# Side-chain changes in a minibinder against a halobacterial protein-disulfide isomerase

The target was a protein-disulfide isomerase from Halobacteria: MTERTSTTRRGFLVSGAVAGSVGLAGCGALSRGGTKTTVDPDAETLPTPVRGDSNADVTVMAFEDYVCGHCATFVLDHLPDLISEYVEPGTVRYEHHDFPLPLSDESWRAPNAARAVQDTVGEDAFWEFSHGLYENQSDLGPSLYETLAEEVGADPETVRSAAVDETYETTVVADRQYGDSLGVDSTPTVFVNGNALGRYDFETVSQAVDDAL

The starting design was a 70-residue helical minibinder: MKLTDEELIKLNQKAYEILYKKRRENPEKYGELYDKMHSMSQQLFNFDKLTDEEKEELAEFAEKIIEELQ

This is the structural model for those sequences.
Amino acid sequence: MTERTSTTRRGFLVSGAVAGSVGLAGCGALSRGGTKTTVDPDAETLPTPVRGDSNADVTVMAFEDYVCGHCATFVLDHLPDLISEYVEPGTVRYEHHDFPLPLSDESWRAPNAARAVQDTVGEDAFWEFSHGLYENQSDLGPSLYETLAEEVGADPETVRSAAVDETYETTVVADRQYGDSLGVDSTPTVFVNGNALGRYDFETVSQAVDDAL
Amino acid sequence: MKLTDEELIKLNQKAYEILYKKRRENPEKYGELYDKMHSMSQQLFNFDKLTDEEKEELAEFAEKIIEELQ
């Protein structure tokens, strides 16, 4: 059972229609003992970070872990061209989704830091901070979170504390559970209008976007 | 003596950290091994569904990475 069906746009109506929802997925065993899948379904969460025209006809979702080397490749080497060609002109709505894997304690801490930036400063700062995490992926940790927070105008101690204490746990778990409901089992996983892609390189994503137009 | 689930996760995290750094230094040499480590790390997401034998296989892989690559 899933609490949230992704809002279908068009072209999702083949036999793979998903009746999923975000919230109370069964307790998947997370690297940390799995208990976060039982978060109160009524808990408030932050909105999904969005770039581009929120009403664009094509939505691209990416499920990411800040520790994952393949995610850094996607965000640093492929996403900028997607942003330039499709997001900035208003063709694509781009959504960030957290999908922490059991790779490091920082898989959970980093998204909490980024969500603190989103909550206390705003989504533009979130995107700058998120990009900075990938640029400095080998140095993920509380000191980096303080440094990047200062660069985007967030309070360094607030962001560091959010990471260490996992203050935005409910938001990150909701994203994780949403990805679980969609069948995400690795990062990055990129969806175009609700259809998972087998690869994340610019050409593959670009072709899927063109086909969905 | 078998590892606890928490010990297995920490062992996997240590092996992942080592291999992440090695892949950055020499992706041609370590890329396939990193991809395998990444894929095996995914199985720990569902470790409550793994058999003791499967958990032992994951532990052995992680230990080999640590021993060979430091």

The site centred on two target segments, Val67 to His70 and the largely nonpolar loop from Pro100 to Ser104. Around them lay the target's Gly33 and Gly34 and its polar Gln137, Ser138, Arg176, Asp180 and Asp185. The binder met this surface with helices 1 and 2.

All structures were predicted and every binding outcome was inferred from them, with nothing measured. Each variant was compared with its parent sequence, the best design up to that point.

## F45Y

Against the parent sequence, F45Y likely lost on predicted binding. Phe45, on binder helix 2, had rested against target Arg176 and Asp180. The tyrosine variant could not be placed reliably, so its contacts offered no explanation, and it was set aside.

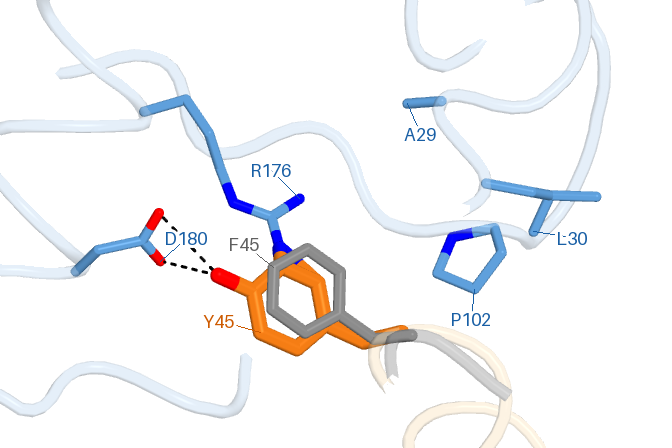
F45Y near target Arg176 and Asp180, with the old side chain gray, the new one orange and target residues blue. In every panel, a dashed line is a polar contact in that particular model; the text goes by what most predictions agree on, which may be fewer bonds.

## Y20Q

The predicted consequence of Y20Q was strengthened binding. On helix 1, Tyr20 had hydrogen-bonded to target Gln137 and lain against Ser138. Glutamine kept that bond and added one to the target's Val67 backbone, which binder Tyr16 released. The pose shifted, and binder Arg24 also bonded to Gln137. A flexible amide may have bridged these polar groups better than a bulky ring. Y20Q was carried forward.

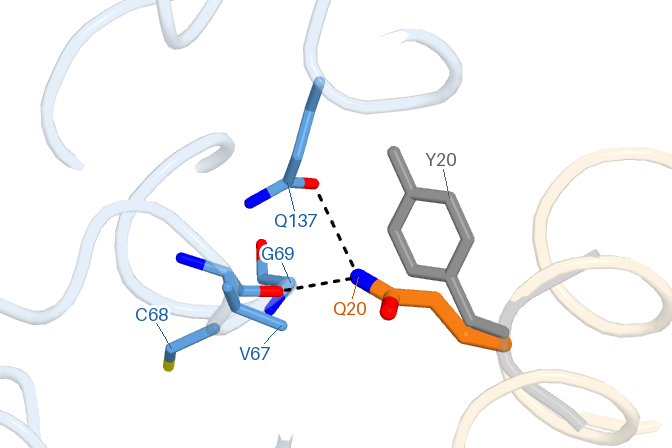
Y20Q beside target Val67 and Gln137, with the old binder laid onto the new pose.

## Q42N

In terms of modelled binding, Q42N was neither a gain nor a loss. Gln42, on helix 2, had touched target Leu101 and Ser186. The shorter asparagine retained both in a shifted pose and bonded to the target's Asp185 backbone. An extra hydrogen bond need not help, since it replaces bonds to water. Gln42 stayed.

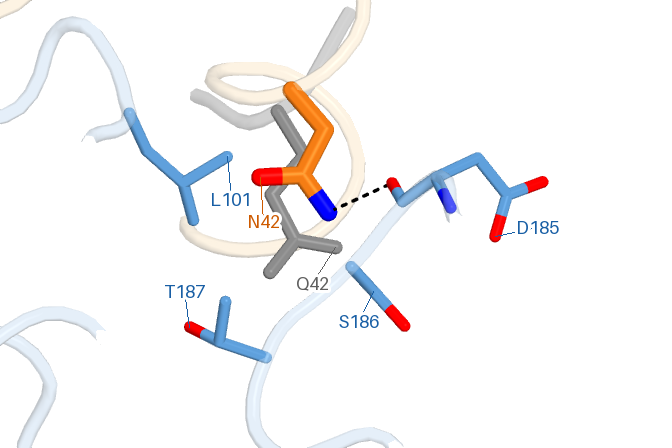
Q42N with target Leu101, Asp185 and Ser186.

## K36L

The K36L variant was predicted to be an equivalent binder. Lys36, on helix 2, had no lasting partner, whereas leucine reached target Arg9 as the pose moved. This contact outside the main site apparently added little, and the change was not kept.

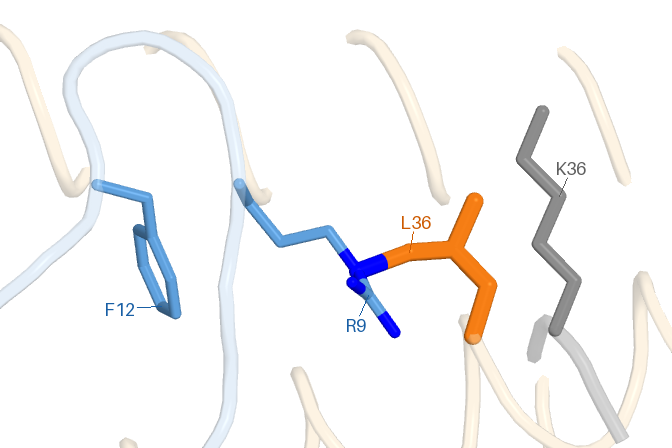
K36L near target Arg9 and Phe12.

## R24K

R24K likely lost to the parent sequence on computed binding. Arg24, on helix 1, had bonded to target Gln137 and leaned on Ser138, while lysine, in an altered pose, only grazed Ser138. The charge was unchanged, suggesting that arginine's reach and hydrogen-bonding geometry mattered. Arg24 remained.

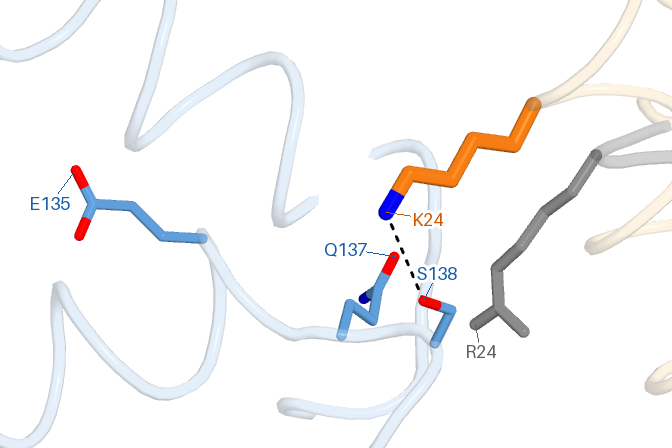
R24K beside target Gln137 and Ser138.

## E7K and E57M

Together, E7K and E57M weakened predicted binding. Neither position, on helices 1 and 3 respectively, held a persistent target contact before or after. The pose moved, but the contacts did not explain the loss. Both changes were dropped.

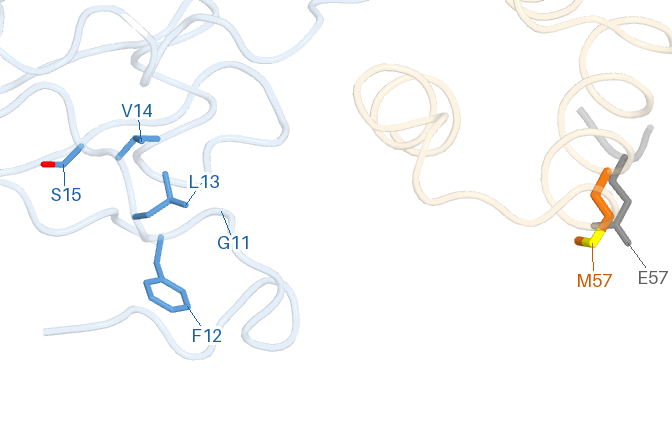
E57M with the target stretch from Gly11 to Ser15.

## S41I and F45Y

For predicted binding, S41I with F45Y was an improvement over the parent sequence. On helix 2, Ser41 had only brushed target Pro102 and Leu103, whereas isoleucine settled against both, matching nonpolar surface to nonpolar surface. Phe45 had touched target Leu30 and Arg176 in this parent. Tyr45 contacted target Ser31, Arg32, Leu101, Pro102 and Arg176, and hydrogen-bonded to Trp108 and the Leu101 backbone. As the pose shifted, binder Gln13 bonded to the target's Pro102 backbone.

F45Y alone had fared worse, so Ile41 may have helped seat the tyrosine, although the parent had also acquired Gln20 since then. Both changes were carried forward, with the credit unresolved.

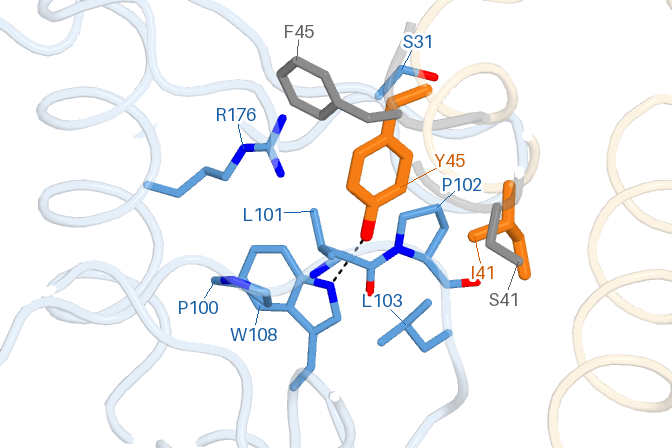
S41I and F45Y among target Leu101, Pro102, Leu103 and Trp108.

## I9V

Set against the new parent sequence, I9V gave an equivalent binder in the predictions. Both side chains met target Gly33 from helix 1, and binder Gln42 gained contact with target Leu101. Isoleucine's extra carbon seemed dispensable, but the parent stood.

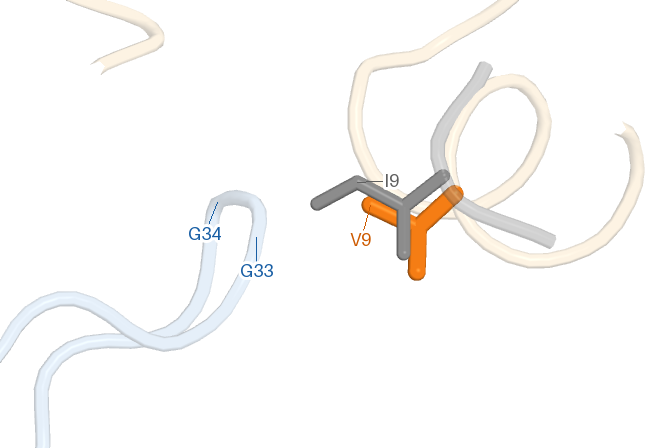
I9V beside target Gly33 and Gly34.

## Y16I and D35S

Y16I with D35S likely lost heavily on predicted binding. Tyr16, on helix 1, had covered target Leu103, and Asp35, on helix 2, had hydrogen-bonded to target His70. No dependable pose emerged for the variant. Shortening both side chains may have loosened both helices' hold, though neither change could be blamed individually. The pair was discarded.

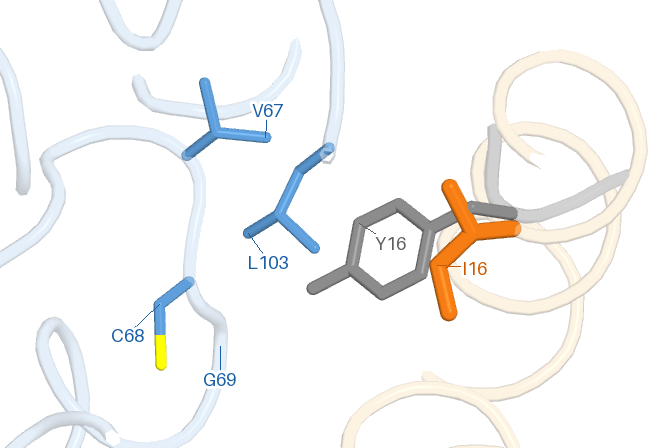
Y16I near target Val67 and Leu103, with the variant laid onto the earlier pose.

## L44Y

The computed consequence of L44Y was greatly weakened binding. Leu44, on helix 2, had sat against target Pro102, but tyrosine found no stable partner. Binder Gln13 and Tyr45 lost their bonds to the target backbone at Pro102 and Leu101, despite new contacts elsewhere along helix 2. The larger ring probably fitted poorly beside this loop. Leu44 was retained.

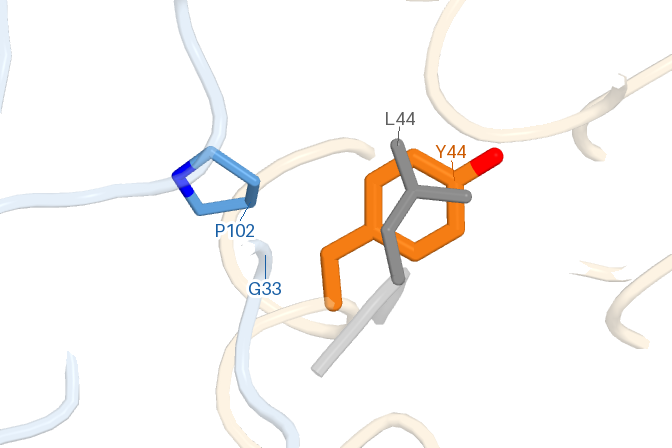
L44Y with target Gly33 and Pro102.

## R23W

In terms of predicted binding, R23W was a large improvement. Arg23, on helix 1, had skimmed target Gly69, His70 and Thr73. Tryptophan lay against Gly69 and His70, while binder Gln42 picked up target Leu101. Glycine leaves its backbone accessible, which plausibly suited a broad, flat ring better than a flexible, charged chain. R23W joined the parent sequence.

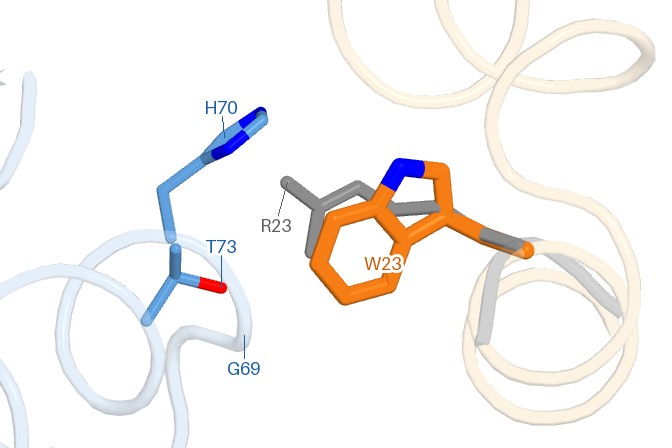
R23W by target Gly69, His70 and Thr73, with the old binder laid onto the new pose.

## H38M and I41A

The variant carrying H38M and I41A was modelled as a weaker binder. On helix 2, methionine preserved histidine's contacts with target Cys68 and Leu103, but alanine scarcely reached Pro102 and Leu103. The pose shifted, bringing binder Gln42 to target Arg176 and binder Tyr45 to target Ser31. Lost nonpolar packing at position 41 was a plausible cause, though it was not isolated. Neither change was kept.

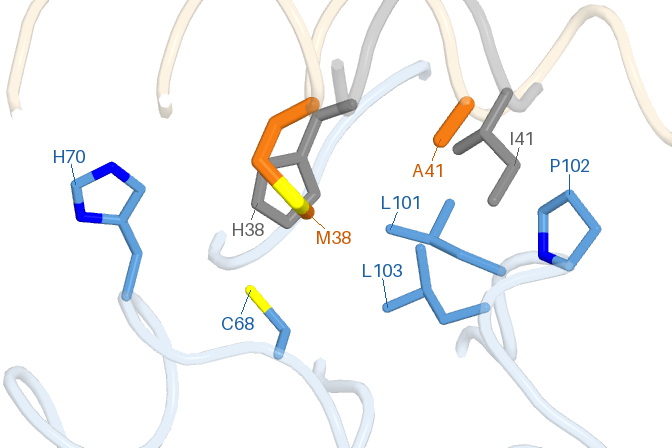
H38M and I41A with target Cys68, Pro102 and Leu103.

## E7L and H38F

Against the parent sequence, E7L with H38F likely lost on modelled binding. Binder position 7 still had no regular partner. Phe38 kept target Cys68 and Leu103 and added Leu101, but binder Tyr45 lost its bond to the Leu101 backbone. The larger ring may have disturbed that neighbouring interaction. The parent was unchanged.

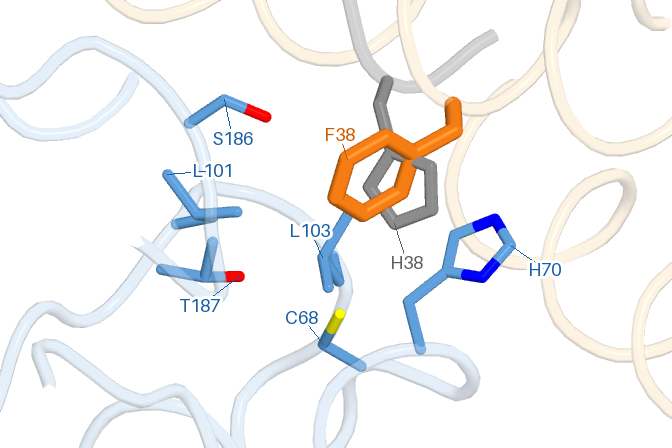
H38F among target Cys68, Leu101 and Leu103.

## M1W and Y34L

M1W with Y34L sharply weakened predicted binding. The binder's first residue made no sustained contact in either form. Tyr34, on helix 2, had covered target Gly69 and His70 and bonded to the Gly69 backbone, whereas leucine kept only His70. In the shifted pose, binder Gln20 bonded to Gly69 and binder His38 broadened its contacts. Losing tyrosine's ring and hydroxyl seemed the likelier cause, and both changes were dropped.

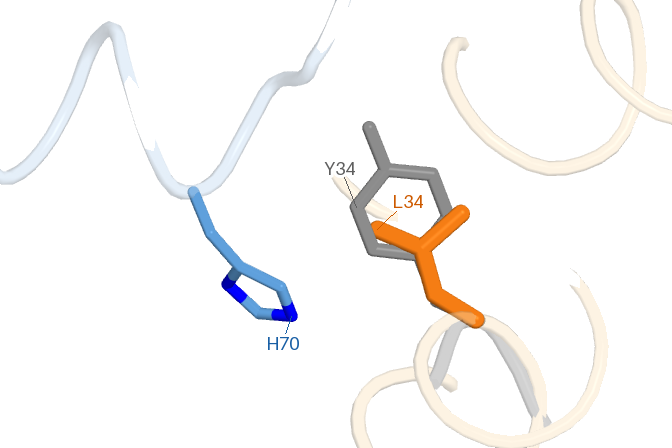
Y34L beside target His70, with the old binder laid onto the new pose.

## Q42M and E60R

For computed binding, Q42M with E60R was neither a gain nor a loss. In this parent, Gln42 touched target Leu101 and bonded to the Asp185 backbone. Methionine contacted both without the bond, and the pose shift brought binder Tyr45 to target Gly33. Position 60, on helix 3, stayed unengaged. Packing may have offset the missing bond, and the pair was not adopted.

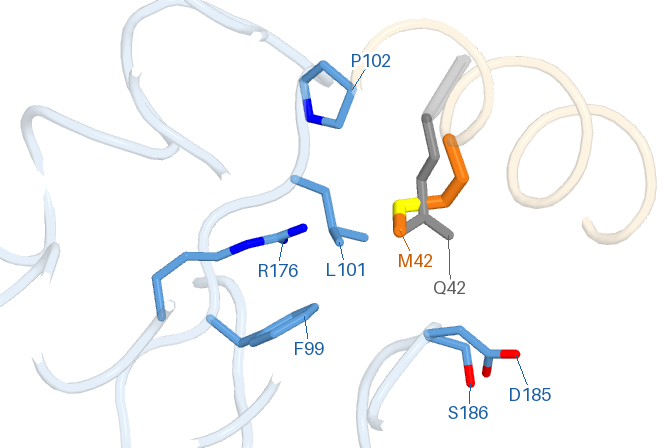
Q42M near target Leu101 and Asp185.

## N46W and F47V

The variant combining N46W and F47V was predicted to be a stronger binder. On helix 2, Asn46 had lacked a consistent partner, and tryptophan lightly touched target Arg176 and Asp180. Phe47 had met target Gly33, whereas valine met Gly34. The pose shifted, binder Gln42 left target Leu101, and binder Tyr45 lost bonds to the target backbone at Pro100 and Leu101. These contacts did not readily explain the gain. Both changes were carried forward.

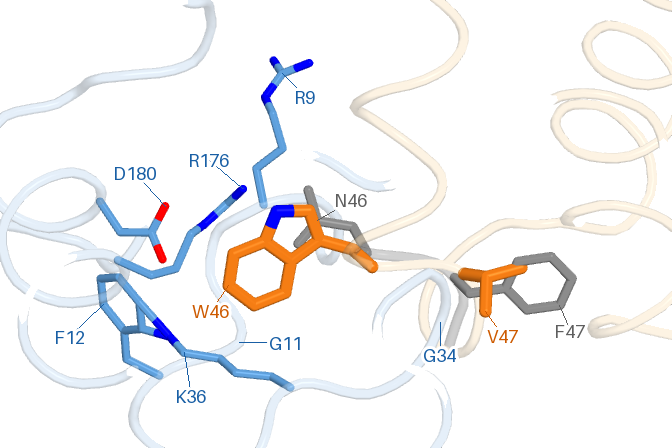
N46W and F47V near target Gly34, Arg176 and Asp180, with the old binder laid onto the new pose.

## H38Y and K49H

H38Y with K49H likely lost by a wide margin on predicted binding. On helix 2, Tyr38 kept target Cys68, exchanged Leu103 for Leu101 and bonded to Thr187. His49 reached target Ala17, where lysine had had no firm contact. The longer ring at position 38 may have forced a poorer pose despite its new bonding, but K49H could also have contributed. Neither was kept.

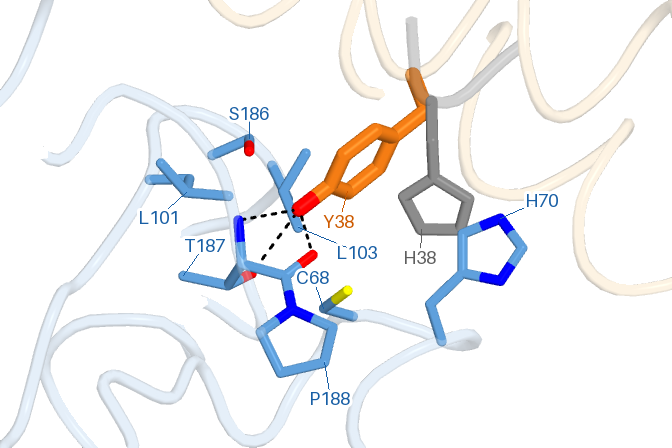
H38Y with target Cys68, Leu101 and Thr187.

## The resulting design

The best design overall carried Y20Q, R23W, S41I, F45Y, N46W and F47V, and was predicted to bind far better than the start, with a confidently modelled interface.

Its sequence was: MKLTDEELIKLNQKAYEILQKKWRENPEKYGELYDKMHSMIQQLYWVDKLTDEEKEELAEFAEKIIEELQ

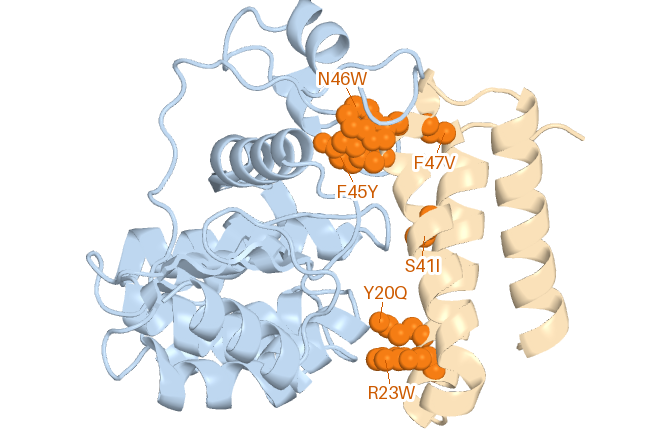
The final complex, with the target pale blue, the binder pale orange and side chains that differ from the start as orange spheres.

## What this target wants from a binder

Around target Gly69 and His70, the predictions favored aromatic binder residues, Trp23 and Tyr34, alongside the hydrogen-bonding Asp35. They favored polar side chains with suitable reach nearby: binder Gln20 for the target's Val67 backbone and binder Arg24 for its Gln137.

At target Pro102 and Leu103, they favored close packing from binder Tyr16, His38, Ile41, Leu44 and Tyr45, with a backbone bond from Gln13. Tyr45 was favored only in company with Ile41, and Trp46 and Val47 were tested only together. Binder positions 9, 36 and 42 tolerated the substitutions tried.

The predictions disfavored tyrosine at binder position 44 and lysine at 24, as well as paired changes that replaced His38 or trimmed Tyr16, Tyr34, Asp35 or Ile41. Added contacts alone were a poor guide, since several variants gained them and still fell behind.